A phenylalanine in the short loop between a helix and a strand stood out on the target, a tRNA wybutosine-synthesis domain-containing protein, shown here possibly as a single domain. Several parts of a 71-residue minibinder gathered around its ring. Nothing here was measured: the structures, and every effect on binding, came from a computer model's assessment of the interface.

Target: MLDRPANKDFWERLLKSLEIMNSFSCRKVIRLTMVKGYNMKNPEGYAKLINIANPDFVELKAYMHVGESRKRLPREAMPFHEDVKEFAEKVSELSGYPYKDEQKESRVVLLARK

Starting binder: QSVLNPVLLHPDRGENVVFLSIGPVPDDDAEESTEFVRRRIRRLPPRPATPEDEEKFEEIARLVAPFMPDQ

Predicted complex (target, then binder):
Amino acid sequence: MLDRPANKDFWERLLKSLEIMNSFSCRKVIRLTMVKGYNMKNPEGYAKLINIANPDFVELKAYMHVGESRKRLPREAMPFHEDVKEFAEKVSELSGYPYKDEQKESRVVLLARK
Amino acid sequence: QSVLNPVLLHPDRGENVVFLSIGPVPDDDAEESTEFVRRRIRRLPPRPATPEDEEKFEEIARLVAPFMPDQ
């Protein structure tokens, strides 16, 4: 019973959280931790979330296969920087958030509000 | 299975920024990427957090608490 509407309740709660986030006076960042084979799909969905929250920046970062994360996800789930950048370009086009910067050493791409 | 694991970072009054993370909890090198973003925020006009922002942060924390990993 308690878990029955978990995905729907989660989605609704996330959307509400993003609406509240849009109203913050301080600076706002959405960070997306990308896991190859798991969540690097449906860039339209991410674009929708971004446009609700209206953050100053969107950070797309590769999941890194280090420390405790090595026990839960295979090494193959760690995206290369190029995988992250390719996905970020799709999110950028769909959200209207242009590419701003990247740091290959950390496998991160930054998008910024126009 | 949810691909979303939101984590709301409290505004640091010296940083005046809130983060909302979607996906697995950041690993050991997350601090490096956070500093990367902070450097870019420092180039923008500052926007101090307000008491209203603090109330909204608490509201978001309550909304997402049931769906955090390990909780």

That phenylalanine was target F24. The binder's second strand paired with target R27 to T33, its first helix lay across the target's sheet, and its second helix ran alongside target D9 to F24. Each trial mutated the best design so far, called the parent.

Trial 1 made D28E at a binder loop position with no lasting hold on the target. The modelled interaction was essentially unchanged. The longer side chain only grazed target V66 and G67, which offer no positive charge to pair with.

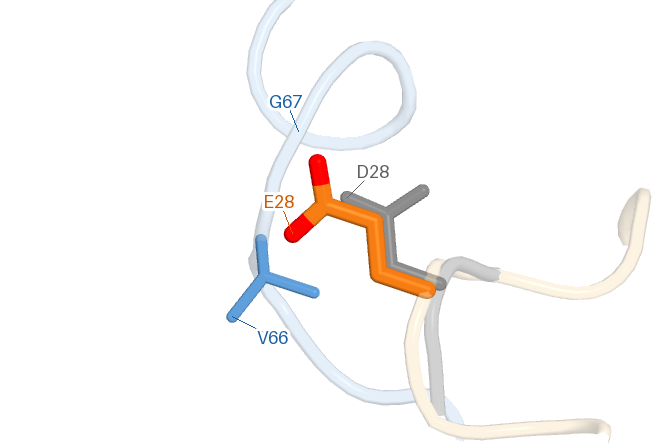
D28E near target V66 and G67, with the old side chain gray, the new one orange and target residues blue. Here and below, any dashes link polar atoms that lie close in one sampled model; a bond that most other predictions lack is treated as absent in the text.

Trial 2 combined V18T/L20K/F67Y. Binder V18 had rested against target F24, C26 and K28, L20 against L18 and M21, and F67 against D9, F10 and R13. The set was expected to reduce affinity. Y67 hydrogen-bonded to target D9, but the binder moved and its strand came unpaired. Putting polar groups on the strand's greasy face was the likely cause.

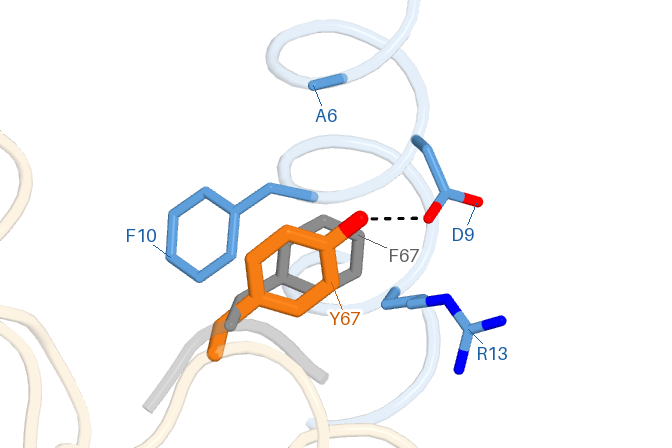
F67Y with target A6, D9, F10 and R13.

Trial 3 tested L20P alone. Besides its side-chain contacts, binder L20 had made backbone hydrogen bonds with target V29 and R31. The modelled interaction got weaker. The binder settled differently, and positions 16, 17, 18 and 20 lost contacts. Proline has no amide hydrogen to donate and fits poorly within a strand, which probably broke the pairing.

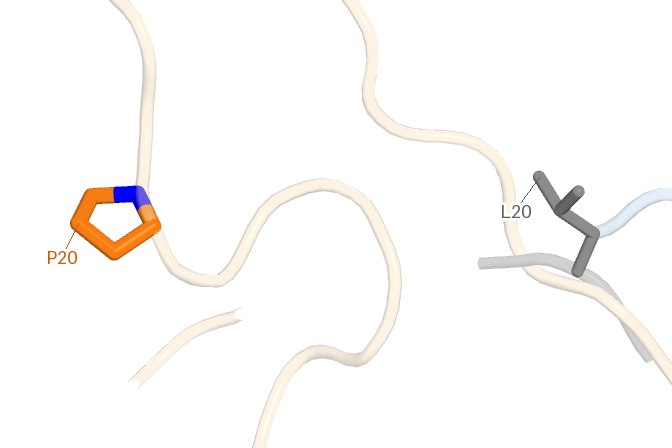
L20P, with the old binder laid onto the new pose and no target residue near enough to draw.

Trial 4 introduced P11L/D28E/K56A. Binder P11 and D28 had not engaged the target, while K56 had touched I20, S23 and F24 and hydrogen-bonded to S23. These mutations were expected to enhance affinity, and the design became the parent. L11 brushed target C26, and A56 kept only F24. Since D28E alone had been neutral, the gain probably involved the other two, though the contacts did not explain it.

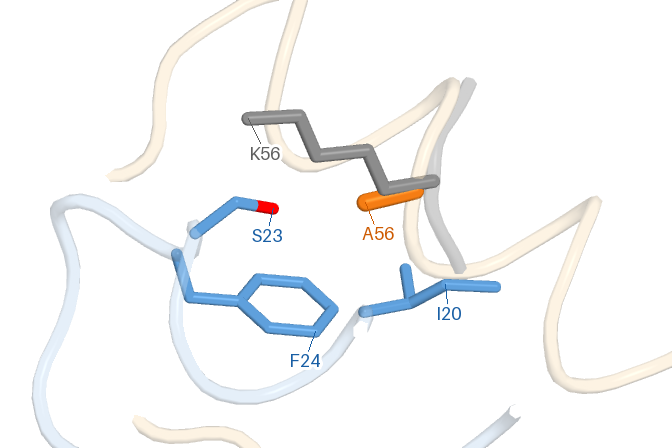
K56A with target I20, S23 and F24.

Trial 5 brought N5P/N16G/I60M. Binder N5 had touched target F10, N16 had paired with the backbone of R27, and I60 had nestled among S17, I20, M21 and F24. Predicted affinity stayed about level, so the parent was retained. All those contacts survived, plausibly because glycine still supplies a backbone and methionine is still hydrophobic.

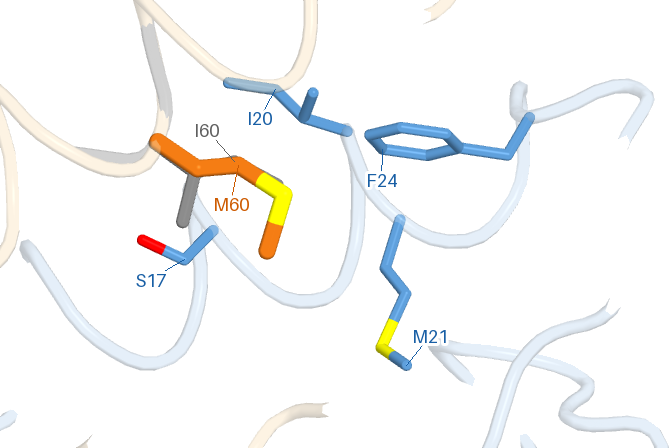
I60M with target S17, I20, M21 and F24.

In trial 6, L4V shortened a binder loop residue that had leaned on target Y38 and L73. No real change in affinity was expected. Valine lost both contacts, suggesting that they contributed little.

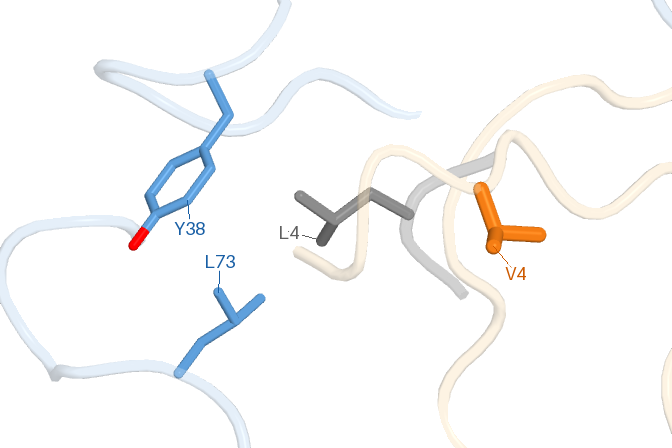
L4V with target Y38 and L73.

Trial 7 made L20Q/P24T/P48V. Binder L20 had covered target L18 and M21, P24 had met T33, V35 and L73, and P48 had skimmed S25 and C26. A weaker modelled interaction followed. Q20 kept the backbone pairing and hydrogen-bonded to target S17, but lost L18. T24 and V48 made no lasting contact, and binder I22 lost its bond to target T33. Poorer nonpolar contact and a loosened strand end could both have contributed.

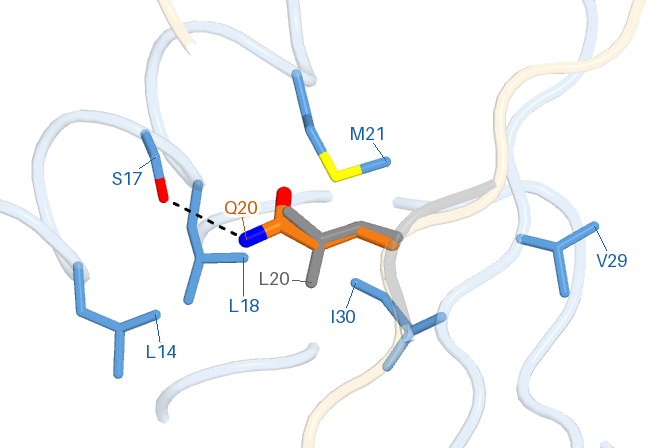
L20Q with target L14, S17, L18, M21, V29 and I30.

Trial 8 combined L4I/I41L/L44W. Binder L4 had touched target Y38 and L73, while I41 and L44 had both lain against target R27 and F57. Affinity was expected to fall. L41 and W44 each made a backbone hydrogen bond to R27, but I4 disengaged and binder R40 lost target F57. As losing L4's contacts had been harmless before, crowding around that ring seemed the likelier cause.

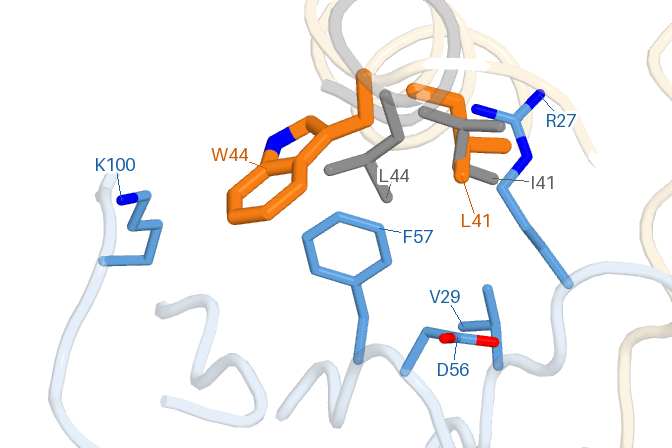
L44W and I41L with target R27, V29, D56, F57 and K100.

Trial 9 isolated F67Y, where the binder's phenylalanine had met target F10 and R13. The modelled interaction held steady. Tyrosine kept both and added hydrogen bonds to target D9 and the F10 backbone, perhaps merely replacing bonds to water. This pointed to the strand mutations as the problem in trial 2.

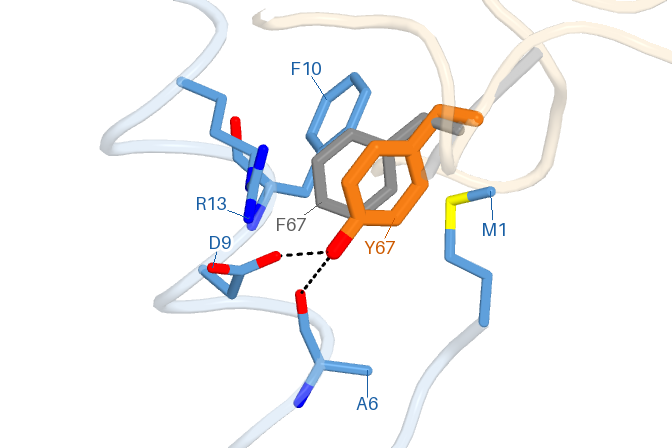
F67Y with target M1, A6, D9, F10 and R13.

Trial 10 tried S33T/F57T/L63Y. Binder S33 had hydrogen-bonded to target R31 and E59, binder F57 had sat against target F24, and L63 had lined K16 and S17. Together they were expected to reduce affinity. T33 kept the E59 bond but not the R31 bond, Y63 reached target I20, and T57 scarcely met F24. Losing the contact between aromatic rings was one plausible cost.

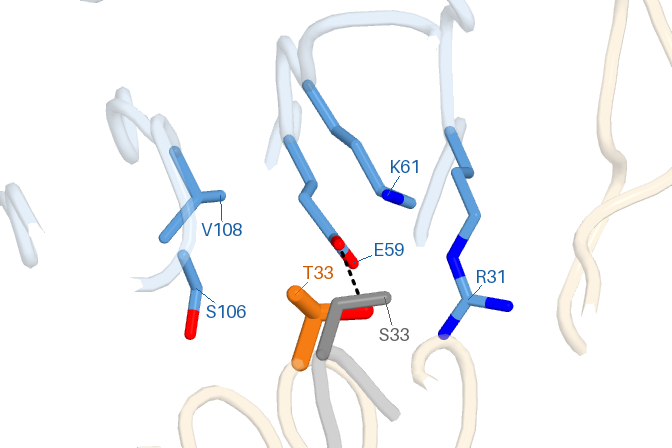
S33T with target R31, E59, K61, S106 and V108.

Trial 11 made S33H/R39N/L63D. Binder S33 and L63 started with those same contacts, and R39 had only grazed target Q103. The modelled interaction weakened. H33 touched target S106 and lost the serine's hydrogen bonds, N39 made no contact, and D63 lay only loosely against the target helix. Histidine may have been too bulky for its polar niche, and aspartate too short and polar to replace leucine.

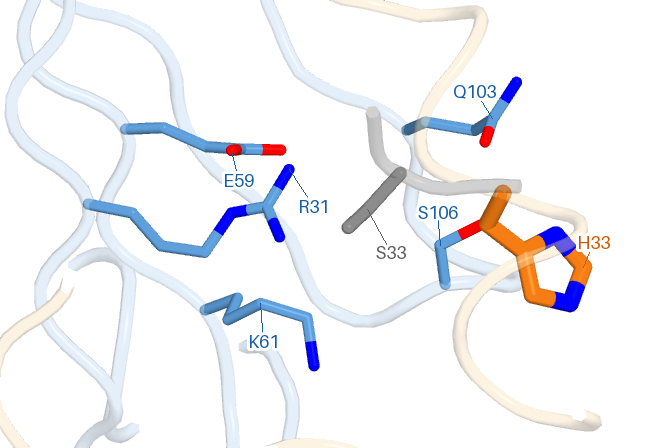
S33H with target R31, E59, K61, Q103 and S106.

In trial 12, P6R replaced a binder loop proline that had stayed clear of the target. It was expected to enhance affinity and was carried into the new parent. R6 itself only brushed target F10, but binder V3 gained contact with target L73, and F67 with D9. The benefit may have been indirect, with the loop settling differently once the proline was gone.

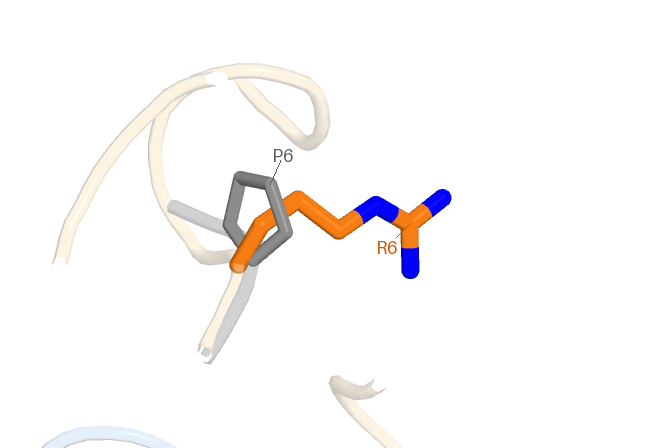
P6R, with no target residue near enough to draw.

Trial 13 combined L11K/F36M/I60W. Binder L11 had skimmed target C26, F36 had spread over D101, E102, Q103, V108 and L110, and I60 had contacted S17, I20, M21 and F24. The modelled interaction got much weaker. K11 lost contact, M36 held only D101 and V108, and W60 lost M21 while bonding to the S17 backbone. Losing a broad ring at one patch and forcing one into another could each have been costly.

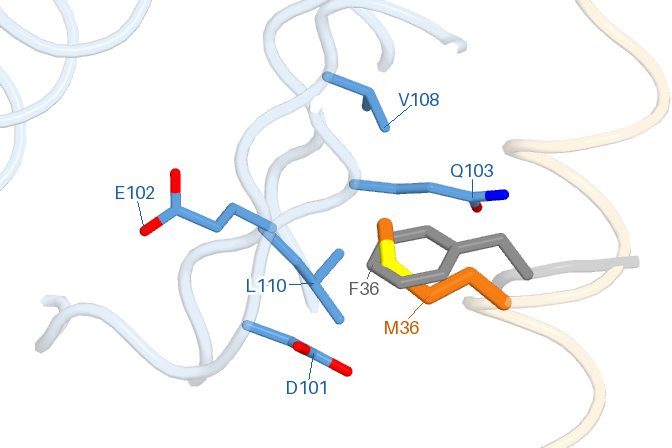
F36M with target D101, E102, Q103, V108 and L110.

Trial 14 introduced V18L/R40W/A56L. Binder V18 had touched target F24, C26 and K28, R40 had formed a salt bridge with D101, and A56 had met F24. Expected affinity hardly moved, and the parent stayed. L18 kept the strand pairing while contacting target M21 and F24, W40 hydrogen-bonded to D101, and L56 added I20 and S23. These positions apparently had room for larger hydrophobic groups, unless gains and losses cancelled.

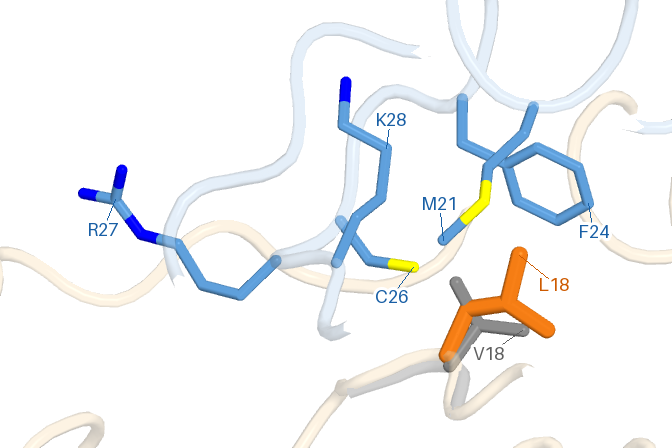
V18L with target M21, F24, C26, R27 and K28.

Trial 15 tested L63I, where the binder's leucine had touched target K16 and made a backbone hydrogen bond to R13. The modelled interaction was about as strong as before. Isoleucine preserved both, as suited a side chain of similar size and character.

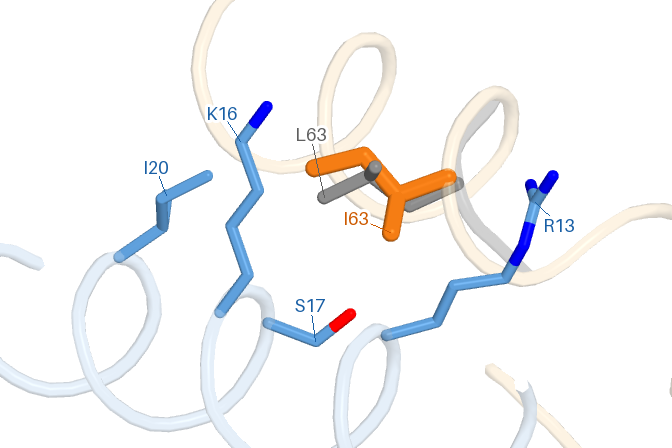
L63I with target R13, K16, S17 and I20.

Trial 16 made V3I in the binder loop lying against target R72 and L73. It was expected to leave affinity much the same. I3 met the same residues, so the extra carbon apparently found nothing new.

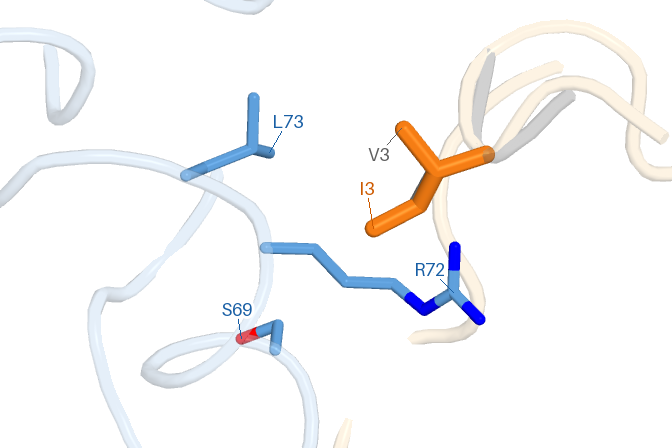
V3I with target S69, R72 and L73.

Trial 17 brought S33N/T50H/D53W. Binder S33 had hydrogen-bonded to target E59, T50 had grazed S25, and D53 had bonded to the backbone of S25 and C26. Reduced affinity was expected. H50 and W53 both reached target F24, but the hydrogen bonds from positions 33 and 53 vanished, as did binder T34's bond to target R31 and binder F57's contact with F24. The added rings probably could not repay those losses.

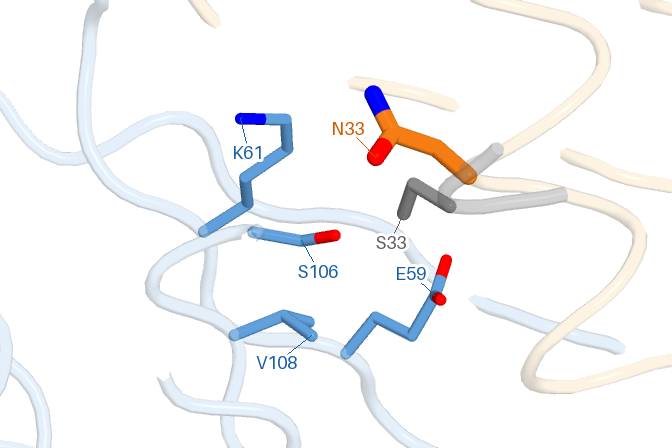
S33N with target E59, K61, S106 and V108.

The best design was the parent from trial 12, carrying P6R/P11L/D28E/K56A. Its modelled interaction was much stronger than that of the starting binder, and its interface was predicted with confidence.

Final binder: QSVLNRVLLHLDRGENVVFLSIGPVPDEDAEESTEFVRRRIRRLPPRPATPEDEEAFEEIARLVAPFMPDQ

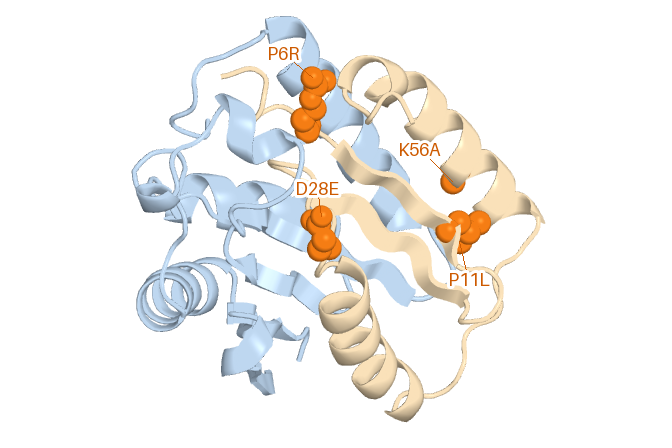
The final complex, with the target pale blue, the binder pale orange and side chains that differ from the start as orange spheres.

The predictions favored, above all, an intact binder strand paired with target R27 to T33, with hydrophobic side chains at binder 18 and 20. Every design with proline, lysine or glutamine at 20 fared worse. Around target M21 and F24, they favored an aromatic ring at binder 57 and a medium-sized hydrophobic residue at 60, with leucine or isoleucine further along at 63 and either phenylalanine or tyrosine at 67. On the target's sheet, they favored binder F36 over target V108 and L110, and I41 and L44 beside target R27 and F57. Small polar residues suited the hydrogen-bonding sites: binder S33 at target E59, and D53 at the backbone of target S25 and C26.

Most of these preferences came from combined mutations and remained inferences. The modelled gains came with changes at the margins, including arginine in place of proline at binder 6, while the core was left intact. Extra hydrogen bonds alone brought no predicted advantage, and the changes to avoid were those that unpaired the strand or put bulky side chains into well-fitted sites.